# Mutations of a minibinder against an Anaerolineaceae DNA methyltransferase

The target sequence, from an adenine-specific, site-specific DNA methyltransferase of Anaerolineaceae, is: MSPVINRNNYSNQRNSYLRFISTALISLQNGKIANDAFKDICVFIFLTLLEIQKSVRNTIQPWEKRGYWVKADQFRDEWKWVDPILNSIEKKIKSQDWKALSKDIETMKEICKDFPPYQRLQVKNPWEGSWKKWERMKKEAGS

The starting binder, of 75 residues, is: EPIYAQYFRIRHYWDREKGRTIYYAVAAFEDKGKIIALLIRISKKKFEKLKKRFPNAEKGEDPKKITLEEFLSFQ

The predicted pose of the binder on its target:
């Protein structure tokens, strides 16, 4: 499940998304993790990275419409780290190679180390159901 | 007199909505005291050609030896 975020400020969106990922990562450390919960957390991270990528495009689009191509290019460069980790996680989810995702989880921990997890969430375990959501999305896109 | 680039870069990214890789070149030029930024979409074949000719262009570190006329010809 994707986090709920105010869409009027894309920078605040990206910060909140990284904090939601940080919250999910801490959940992996704090308990006995059932296999289904691990899948949900991995897919939640994937879906949240997609939202970050969309948020980056939304920031850039007005600049491109005004012809600020250098500014747009430099901002893309700032967020270029998203593409390889997003593609790596997606590939492993598609092949259901959950063991291999441990490396990507470690990469995400490093990326998110300066983004504090939320102490309290309005929705308990917002990653719950993310694997089922992804399967639904795959079925609809799998023509 | 030729107008030389003050910024030149080639890039590519995966566009998930279109299901394809997008290739482009971006540059900035000084024309009549103003900085003008330009972006052109290019083919994969043109991208690979430019990468060989300008090996550091993906990092934006190649010498600024591209004229405006030459940049526009990359389309």
């Amino acid at each position: 499940m994707s986090p709920v975020i105010n869409r009027n400020n894309y920078s605040n969106q990206r910060n909140s998304y990284l904090r939601f990922i940080s919250t999910a990562l801490i959940s992996l450390q704090n308990g006995k993790i059932a296999n289904d919960a691990f899948k949900d957390i991995c897919v939640f991270i994937f879906l949240t990275l997609l939202e970050i990528q969309k948020s980056v495009r939304n920031t850039i689009q007005p600049w491109e419409k005004r012809g600020y191509w250098v500014k747009a290019d430099q901002f893309r460069d700032e967020w270029k780290w998203v593409d390889p980790i997003l593609n790596s996680i997606e590939k492993k989810i598609k092949s259901q190679d959950w063991k291999a995702l441990s490396k990507d989880i470690e990469t995400m921990k490093e990326i998110c180390k300066d983004f504090p997890p939320y102490q309290r969430l309005q929705v308990k375990n917002p990653w719950e159901g993310s694997w089922k959501k992804w399967e639904r999305m795959k079925k609809e896109a799998g023509s | 007199e030729p107008i030389y680039a003050q910024y030149f870069r080639i890039r590519h990214y995966w566009d998930r909505e279109k299901g394809r890789t997008i290739y482009y070149a971006v540059a900035a030029f000084e024309d009549k005291g103003k900085i003008i930024a330009l972006l052109i979409r290019i083919s994969k074949k043109k991208f690979e050609k430019l990468k060989k000719r300008f090996p550091n262009a993906e990092k934006g570190e190649d010498p600024k030896k591209i004229t405006l006329e030459e940049f526009l010809s990359f389309q």

The site is mostly helical. On the target, Trp69 and Val70 offer nonpolar surface beside the acidic Asp73 and Asp77, while Leu50, Arg57, Leu86 and Glu90 form a patch of mixed character. The binder meets these with three strands and a loop. All structures and binding outcomes here are predictions, with no experimental affinity data behind them.

Each design is made from, and compared with, the best so far, called the working design. Mutations always refer to the binder.

## Val26Trp

The predicted consequence of Val26Trp for complex formation is a loss. Val26, on the second strand, rests against the target's Trp69, Val70 and Asp73. With tryptophan there, no reliable binding arrangement emerges, suggesting that the indole is too large for the space. The starting binder remains the working design.

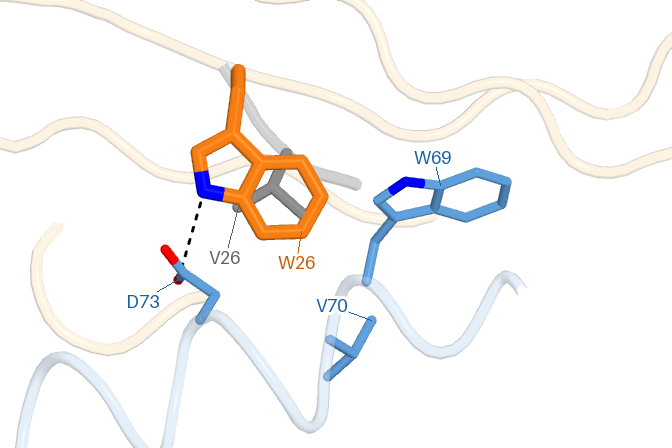
Val26Trp beside target Trp69, Val70 and Asp73, with the old side chain gray, the new one orange and target residues blue. Dashes in these pictures mark polar contacts in a single prediction; the description keeps to bonds found in a majority of the models.

## Trp14Tyr

Relative to the working design, Trp14Tyr greatly strengthens the predicted association. Trp14, on the first strand, has no consistent contact with the target, and tyrosine only grazes the target's Asp83, too little to explain the gain. The binder's nearby Arg16 now also hydrogen-bonds to the target's Asn87, so the effect may be indirect. This becomes the working design.

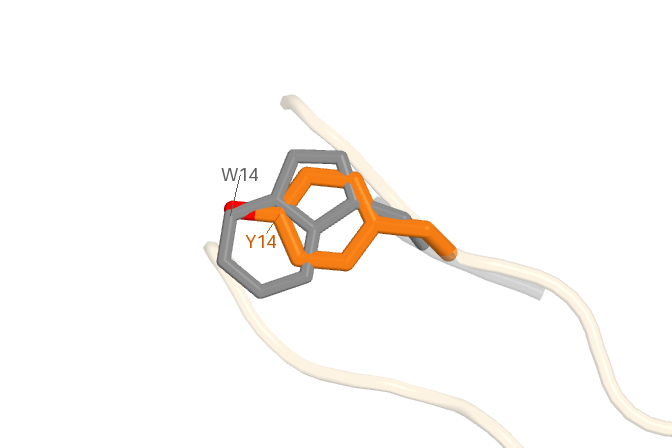
Trp14Tyr, with no target residue near enough to be drawn.

## Arg16Lys, Tyr24Phe, Leu38Met and Leu39Tyr

After Arg16Lys, Tyr24Phe, Leu38Met and Leu39Tyr, predicted binding deteriorates sharply. In the loop, Arg16 lies against the target's Leu50 and Leu86, hydrogen-bonds to Asn87 and forms a salt bridge with Glu90; lysine merely brushes Glu90. Phe24 lacks the hydroxyl that bonds to the target's Asp73, while positions 38 and 39 keep their contacts with its Trp69. The lost polar interactions are plausible causes, though neither mutation is isolated.

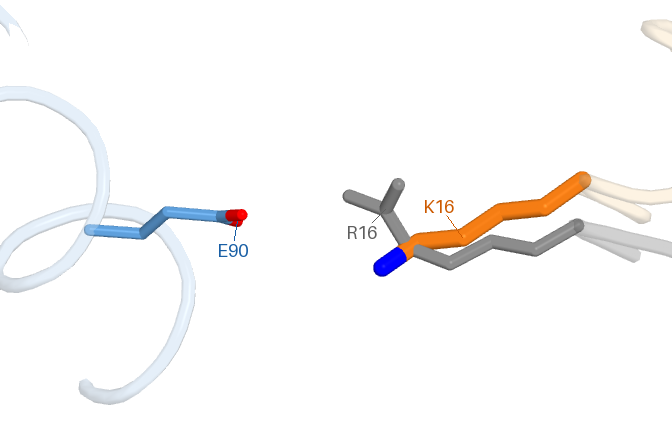
Arg16Lys near target Glu90, with the two binders superposed.

## Tyr7Arg, Arg16Glu, Glu17Ile and Tyr24Lys

The expected effect of Tyr7Arg, Arg16Glu, Glu17Ile and Tyr24Lys on affinity is strongly detrimental, and the binder has no dependable placement. Both tyrosines that hydrogen-bond to the target's Asp73 are gone. In the loop, Glu16 would bring a like charge to the target's Glu90, and Ile17 cannot keep the salt bridge to its Arg57. Any of these could contribute.

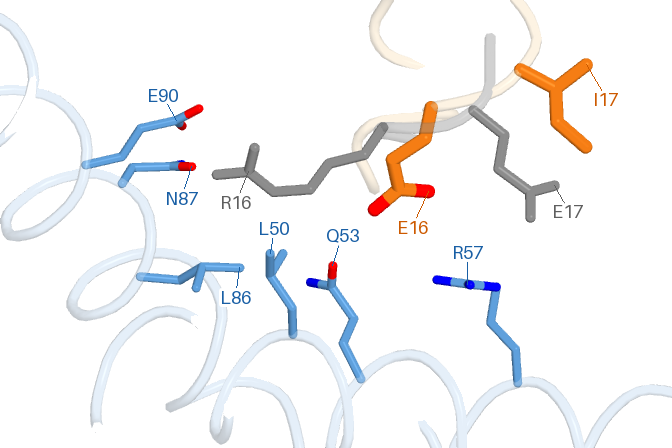
Arg16Glu and Glu17Ile overlaid near target Leu50, Arg57, Leu86 and Glu90.

## Val26Met

With Val26Met, the binder is predicted to bind far less tightly. No trustworthy complex forms, although methionine is nonpolar and flexible. Together with the tryptophan result, this suggests that the space against the target's Trp69, Val70 and Asp73 suits a short side chain.

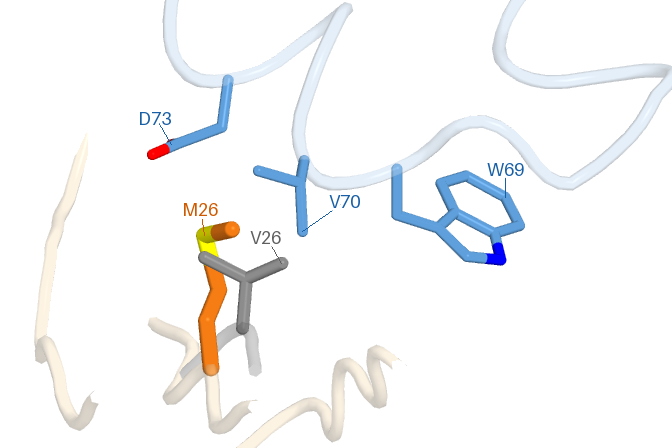
Val26Met beside target Trp69, Val70 and Asp73.

## Tyr7Gln, Arg9Tyr, Arg11Tyr and Ala37Val

For Tyr7Gln, Arg9Tyr, Arg11Tyr and Ala37Val, the computed consequence is a large loss, with the binder's position unresolved. Arg9 and Arg11, on the first strand, each form salt bridges with the target's Asp73 and Asp77, which neutral tyrosines cannot reproduce. Gln7 also gives up a ring against the target's Val70, and Val37 adds bulk beside its Trp69, so charge may be only part of the cause.

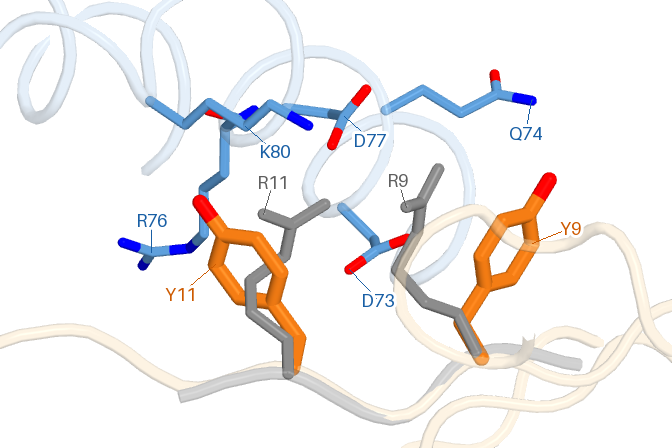
Arg11Tyr and Arg9Tyr overlaid near target Asp73, Arg76, Asp77 and Lys80.

## Tyr7Leu, Glu17Leu, Tyr24Val and Ala37Gly

Tyr7Leu, Glu17Leu, Tyr24Val and Ala37Gly greatly weaken the modelled association, leaving no credible complex. The aliphatic replacements can neither hydrogen-bond to the target's Asp73 nor pair with its Arg57, and glycine removes the methyl group against its Trp69. Nonpolar side chains seem poor substitutes beside these charges, although the individual effects are unknown.

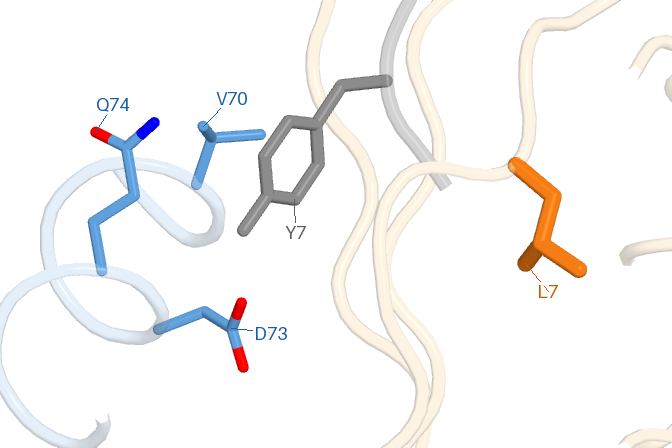
Tyr7Leu overlaid near target Val70, Asp73 and Gln74.

## Arg11Leu, Glu17Arg, Ala27Glu and Leu39Ile

Following Arg11Leu, Glu17Arg, Ala27Glu and Leu39Ile, computed binding deteriorates severely, and no clear arrangement remains. Leu11 removes a positive charge from the target's aspartates, and Arg17 would face the like charge of its Arg57. Glu27 introduces a charge near the target's Val70, while Ile39 reshapes the contact with its Trp69. These liabilities cannot be separated.

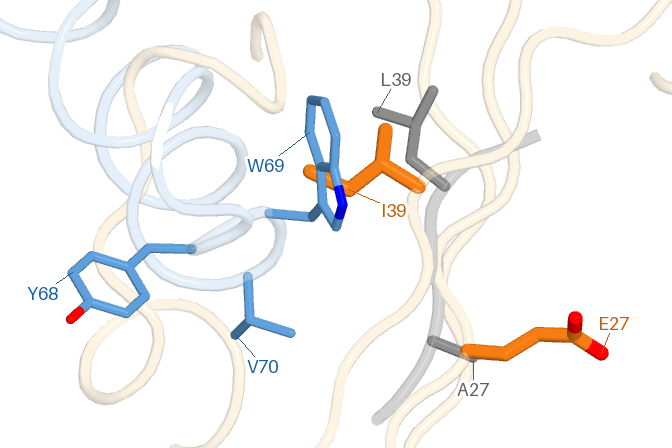
Ala27Glu and Leu39Ile overlaid near target Tyr68, Trp69 and Val70.

## Arg9His, Arg11Glu, Arg16Pro and Leu39Arg

The predicted effect of Arg9His, Arg11Glu, Arg16Pro and Leu39Arg on affinity is highly detrimental. The binder sits differently: positions 9, 11 and 16 have no consistent target contact, and Arg39 grazes the target's Asn9 instead of resting on Trp69. Losing the arginines that pair with the target's Asp73, Asp77 and Glu90 probably helps to displace it.

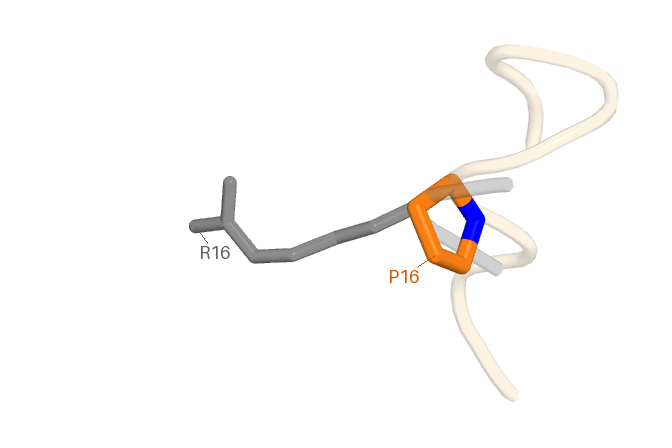
Arg16Pro with the two binders superposed and no target residue near enough to be drawn.

## Tyr7Ala, Arg9Gln, Val26Thr and Ala37Lys

With Tyr7Ala, Arg9Gln, Val26Thr and Ala37Lys, the binder is expected to bind much less tightly, and its placement is uncertain. Ala7 loses the ring and hydroxyl, and Gln9 the charge. Thr26 keeps valine's shape but adds polarity beside the target's Trp69 and Val70, while Lys37 brings a long, charged chain to that surface. Threonine cannot be judged alone from this result.

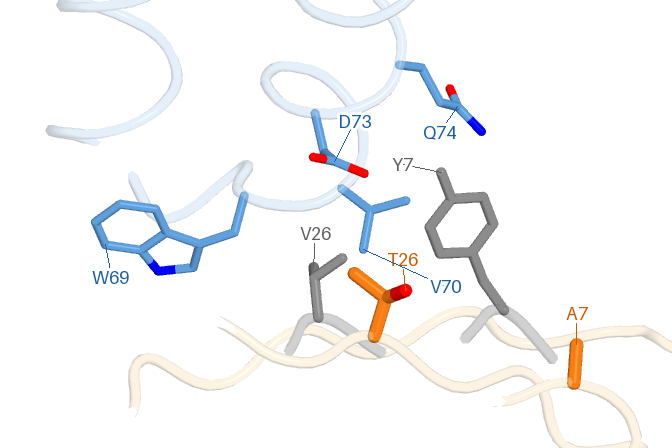
Val26Thr and Tyr7Ala beside target Trp69, Val70, Asp73 and Gln74.

## Arg9Ala, Arg16Phe, Glu17Trp and Ala37Phe

Arg9Ala, Arg16Phe, Glu17Trp and Ala37Phe bring a large predicted loss in complex formation, with no convincing arrangement. Aromatic loop residues could in principle cover the target's Leu50 and Leu86, but they forfeit the salt bridges to Glu90 and Arg57. Ala9 removes another charge, and Phe37 may crowd the target's Trp69.

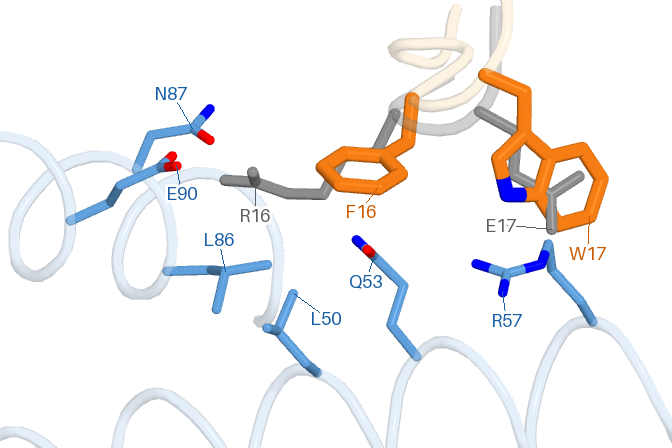
Arg16Phe and Glu17Trp overlaid near target Leu50, Arg57, Leu86 and Glu90.

## Arg11Met

Compared with the working design, Arg11Met greatly weakens the computed association, and the binder cannot be placed reliably. Arg11 pairs with the target's Asp73 and Asp77, hydrogen-bonds to the Asp73 backbone and lies along Arg76. Methionine keeps much of the length without the charge or hydrogen-bond donors. This single mutation points to the guanidinium group, consistent with the earlier designs bearing tyrosine, leucine or glutamate here.

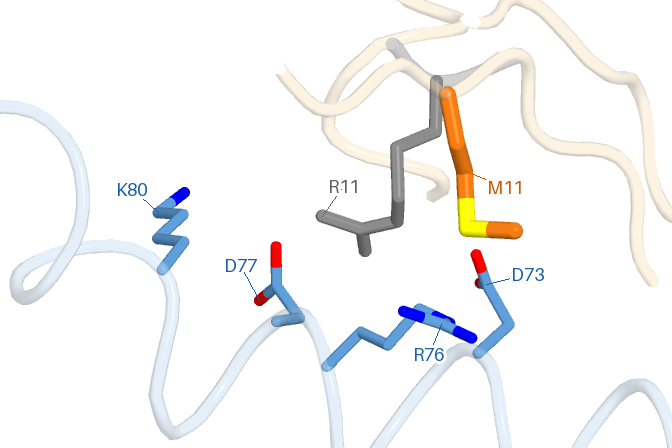
Arg11Met overlaid near target Asp73, Arg76, Asp77 and Lys80.

## Leu39Ala

After Leu39Ala, modelled binding deteriorates steeply, leaving no well-defined complex. Leu39, on the third strand, lies against the target's Trp69, and alanine is probably too short to cover that ring. Leucine may also support the binder's own sheet.

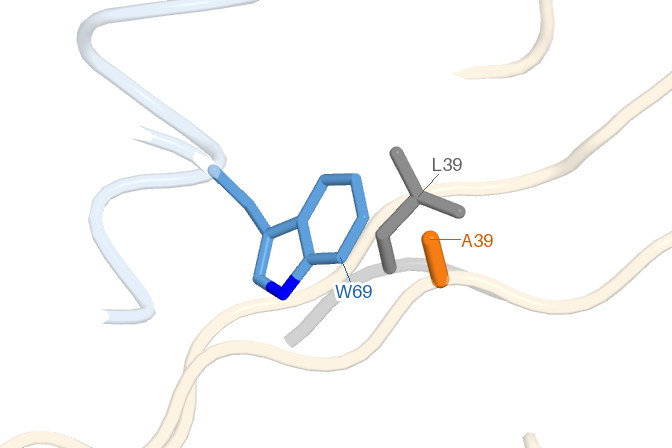
Leu39Ala beside target Trp69.

## Ala28Trp

For Ala28Trp, essentially no effect on affinity is expected. Ala28, on the second strand, only skims the target's Val70, whereas tryptophan packs against it. Meanwhile the binder's Ala37 loses contact with the target's Trp69, so the changes may cancel. The mutation is not kept, and the working design still carries only Trp14Tyr.

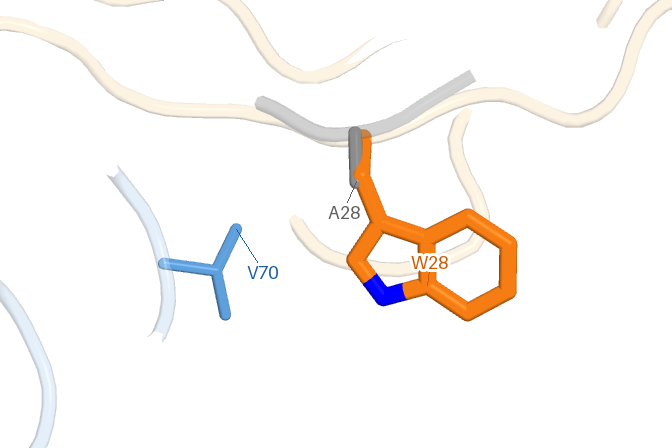
Ala28Trp beside target Val70.

## Arg11Phe, Val26Phe, Ala27Tyr and Ala37Tyr

With Arg11Phe, Val26Phe, Ala27Tyr and Ala37Tyr, the binder is modelled as binding far less tightly, without a dependable placement. Phe11 cannot form salt bridges to the target's aspartates, and the other rings replace small residues near its Trp69 and Val70. Lost charge and crowding both fit the earlier single mutations at positions 11 and 26.

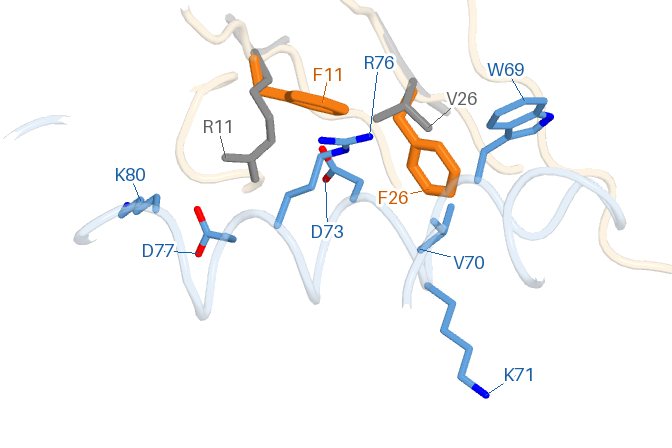
Arg11Phe and Val26Phe overlaid near target Trp69, Val70, Asp73 and Asp77.

## Tyr24Asn

The predicted consequence of Tyr24Asn is a large loss, and no reliable complex results. Tyr24, on the second strand, hydrogen-bonds to the target's Asp73 and packs against Asp73 and Arg76. Asparagine can donate a hydrogen bond but lacks the reach and the ring. Since designs with phenylalanine, lysine or valine here also fare poorly, albeit with other mutations, ring and hydroxyl may both matter.

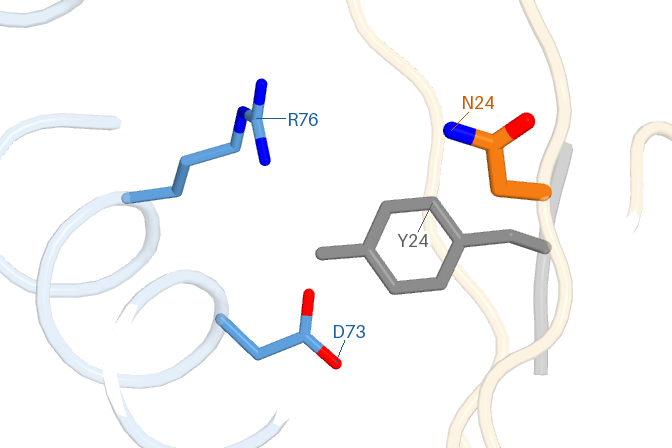
Tyr24Asn beside target Asp73 and Arg76.

## Leu38Asp

Relative to the working design, Leu38Asp markedly weakens the predicted association. Both residues only brush the target's Trp69, although the binder's neighboring Ala37 loses its packing there. Direct contacts explain little; aspartate, which is poorly suited to strands, may disturb the sheet that presents Ala37 and Leu39.

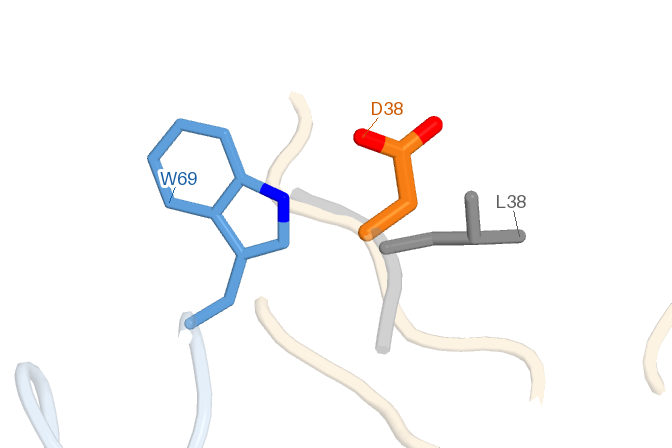
Leu38Asp beside target Trp69.

## Ala5Ser, Lys18Leu, Ala25Val and Ala37Ser

After Ala5Ser, Lys18Leu, Ala25Val and Ala37Ser, predicted binding improves. Positions 5 and 18, in loops, and 25, on the second strand, have no consistent target contact before or after. Ser37 keeps alanine's packing on the target's Trp69, extends it to Val70 and hydrogen-bonds to the backbone of Gly67 and Trp69. A small hydroxyl-bearing residue plausibly suits this spot, but serine is not isolated, and the other mutations could act through the fold. All four enter the working design.

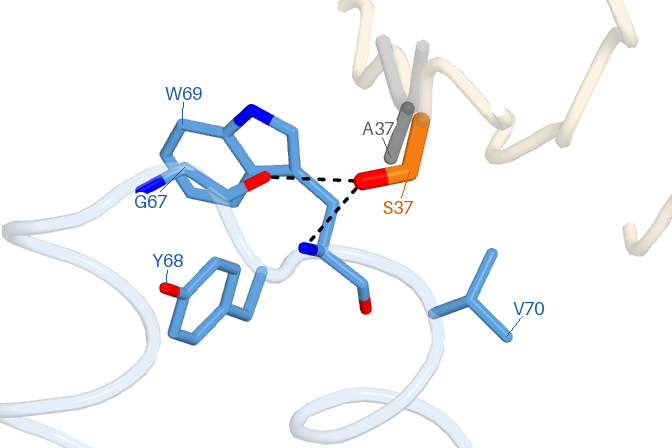
Ala37Ser beside target Gly67, Tyr68, Trp69 and Val70.

## Arg16His

The expected effect of Arg16His on affinity is detrimental. Histidine retains contact with the target's Leu86 but loses the packing on Leu50, the hydrogen bond to Asn87 and the salt bridge to Glu90. As the lysine design also suggests, this patch seems to need arginine's reach and guanidinium group. Arg16 is retained.

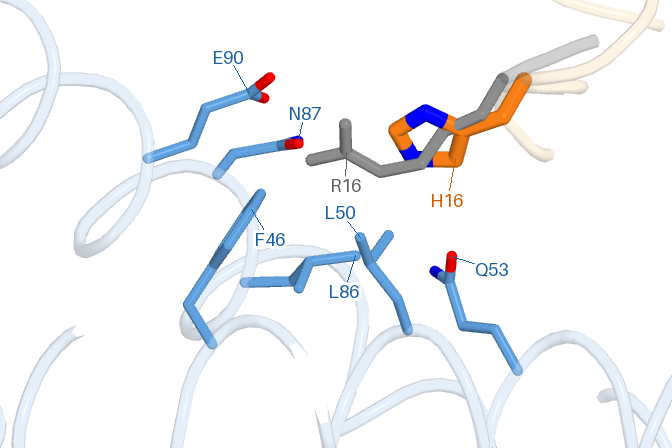
Arg16His near target Leu50, Leu86, Asn87 and Glu90.

## The final design and what the target favors

The best design carries Ala5Ser, Trp14Tyr, Lys18Leu, Ala25Val and Ala37Ser. It is predicted to bind far better than the starting binder, with a confidently modelled interface.

Its sequence is: EPIYSQYFRIRHYYDRELGRTIYYVVAAFEDKGKIISLLIRISKKKFEKLKKRFPNAEKGEDPKKITLEEFLSFQ

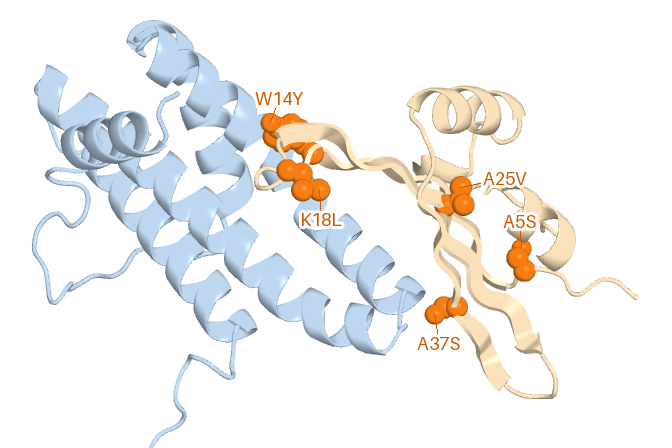
The final complex, with the target pale blue, the binder pale orange and side chains that differ from the start as orange spheres.

Around the target's Asp73 and Asp77, the predictions favor positive charge and hydrogen-bond donors: binder Arg11, despite the target's nearby Lys80, and Tyr24. Binder Tyr7 also bonds to Asp73, and Tyr13 rests on Arg76, though neither is tested alone. Arg9's role is less certain, since it changes only in combinations and is not among the final contacts.

At the target's Trp69 and Val70, they favor a close fit from the binder's compact Val26, nonpolar Leu39 and a small residue at 37, where serine can reach the target backbone. In the binder's loop, Arg16 suits the target's Leu50, Leu86, Asn87 and Glu90, while Glu17, varied only in combinations, complements Arg57. Tyrosine is preferred to tryptophan at 14, for reasons the contacts leave open.

The predictions disfavor replacing Arg11 or Arg16, enlarging Val26, shortening Tyr24 or Leu39, and placing aspartate at 38. Added bulk at 28 is tolerated but brings no predicted advantage.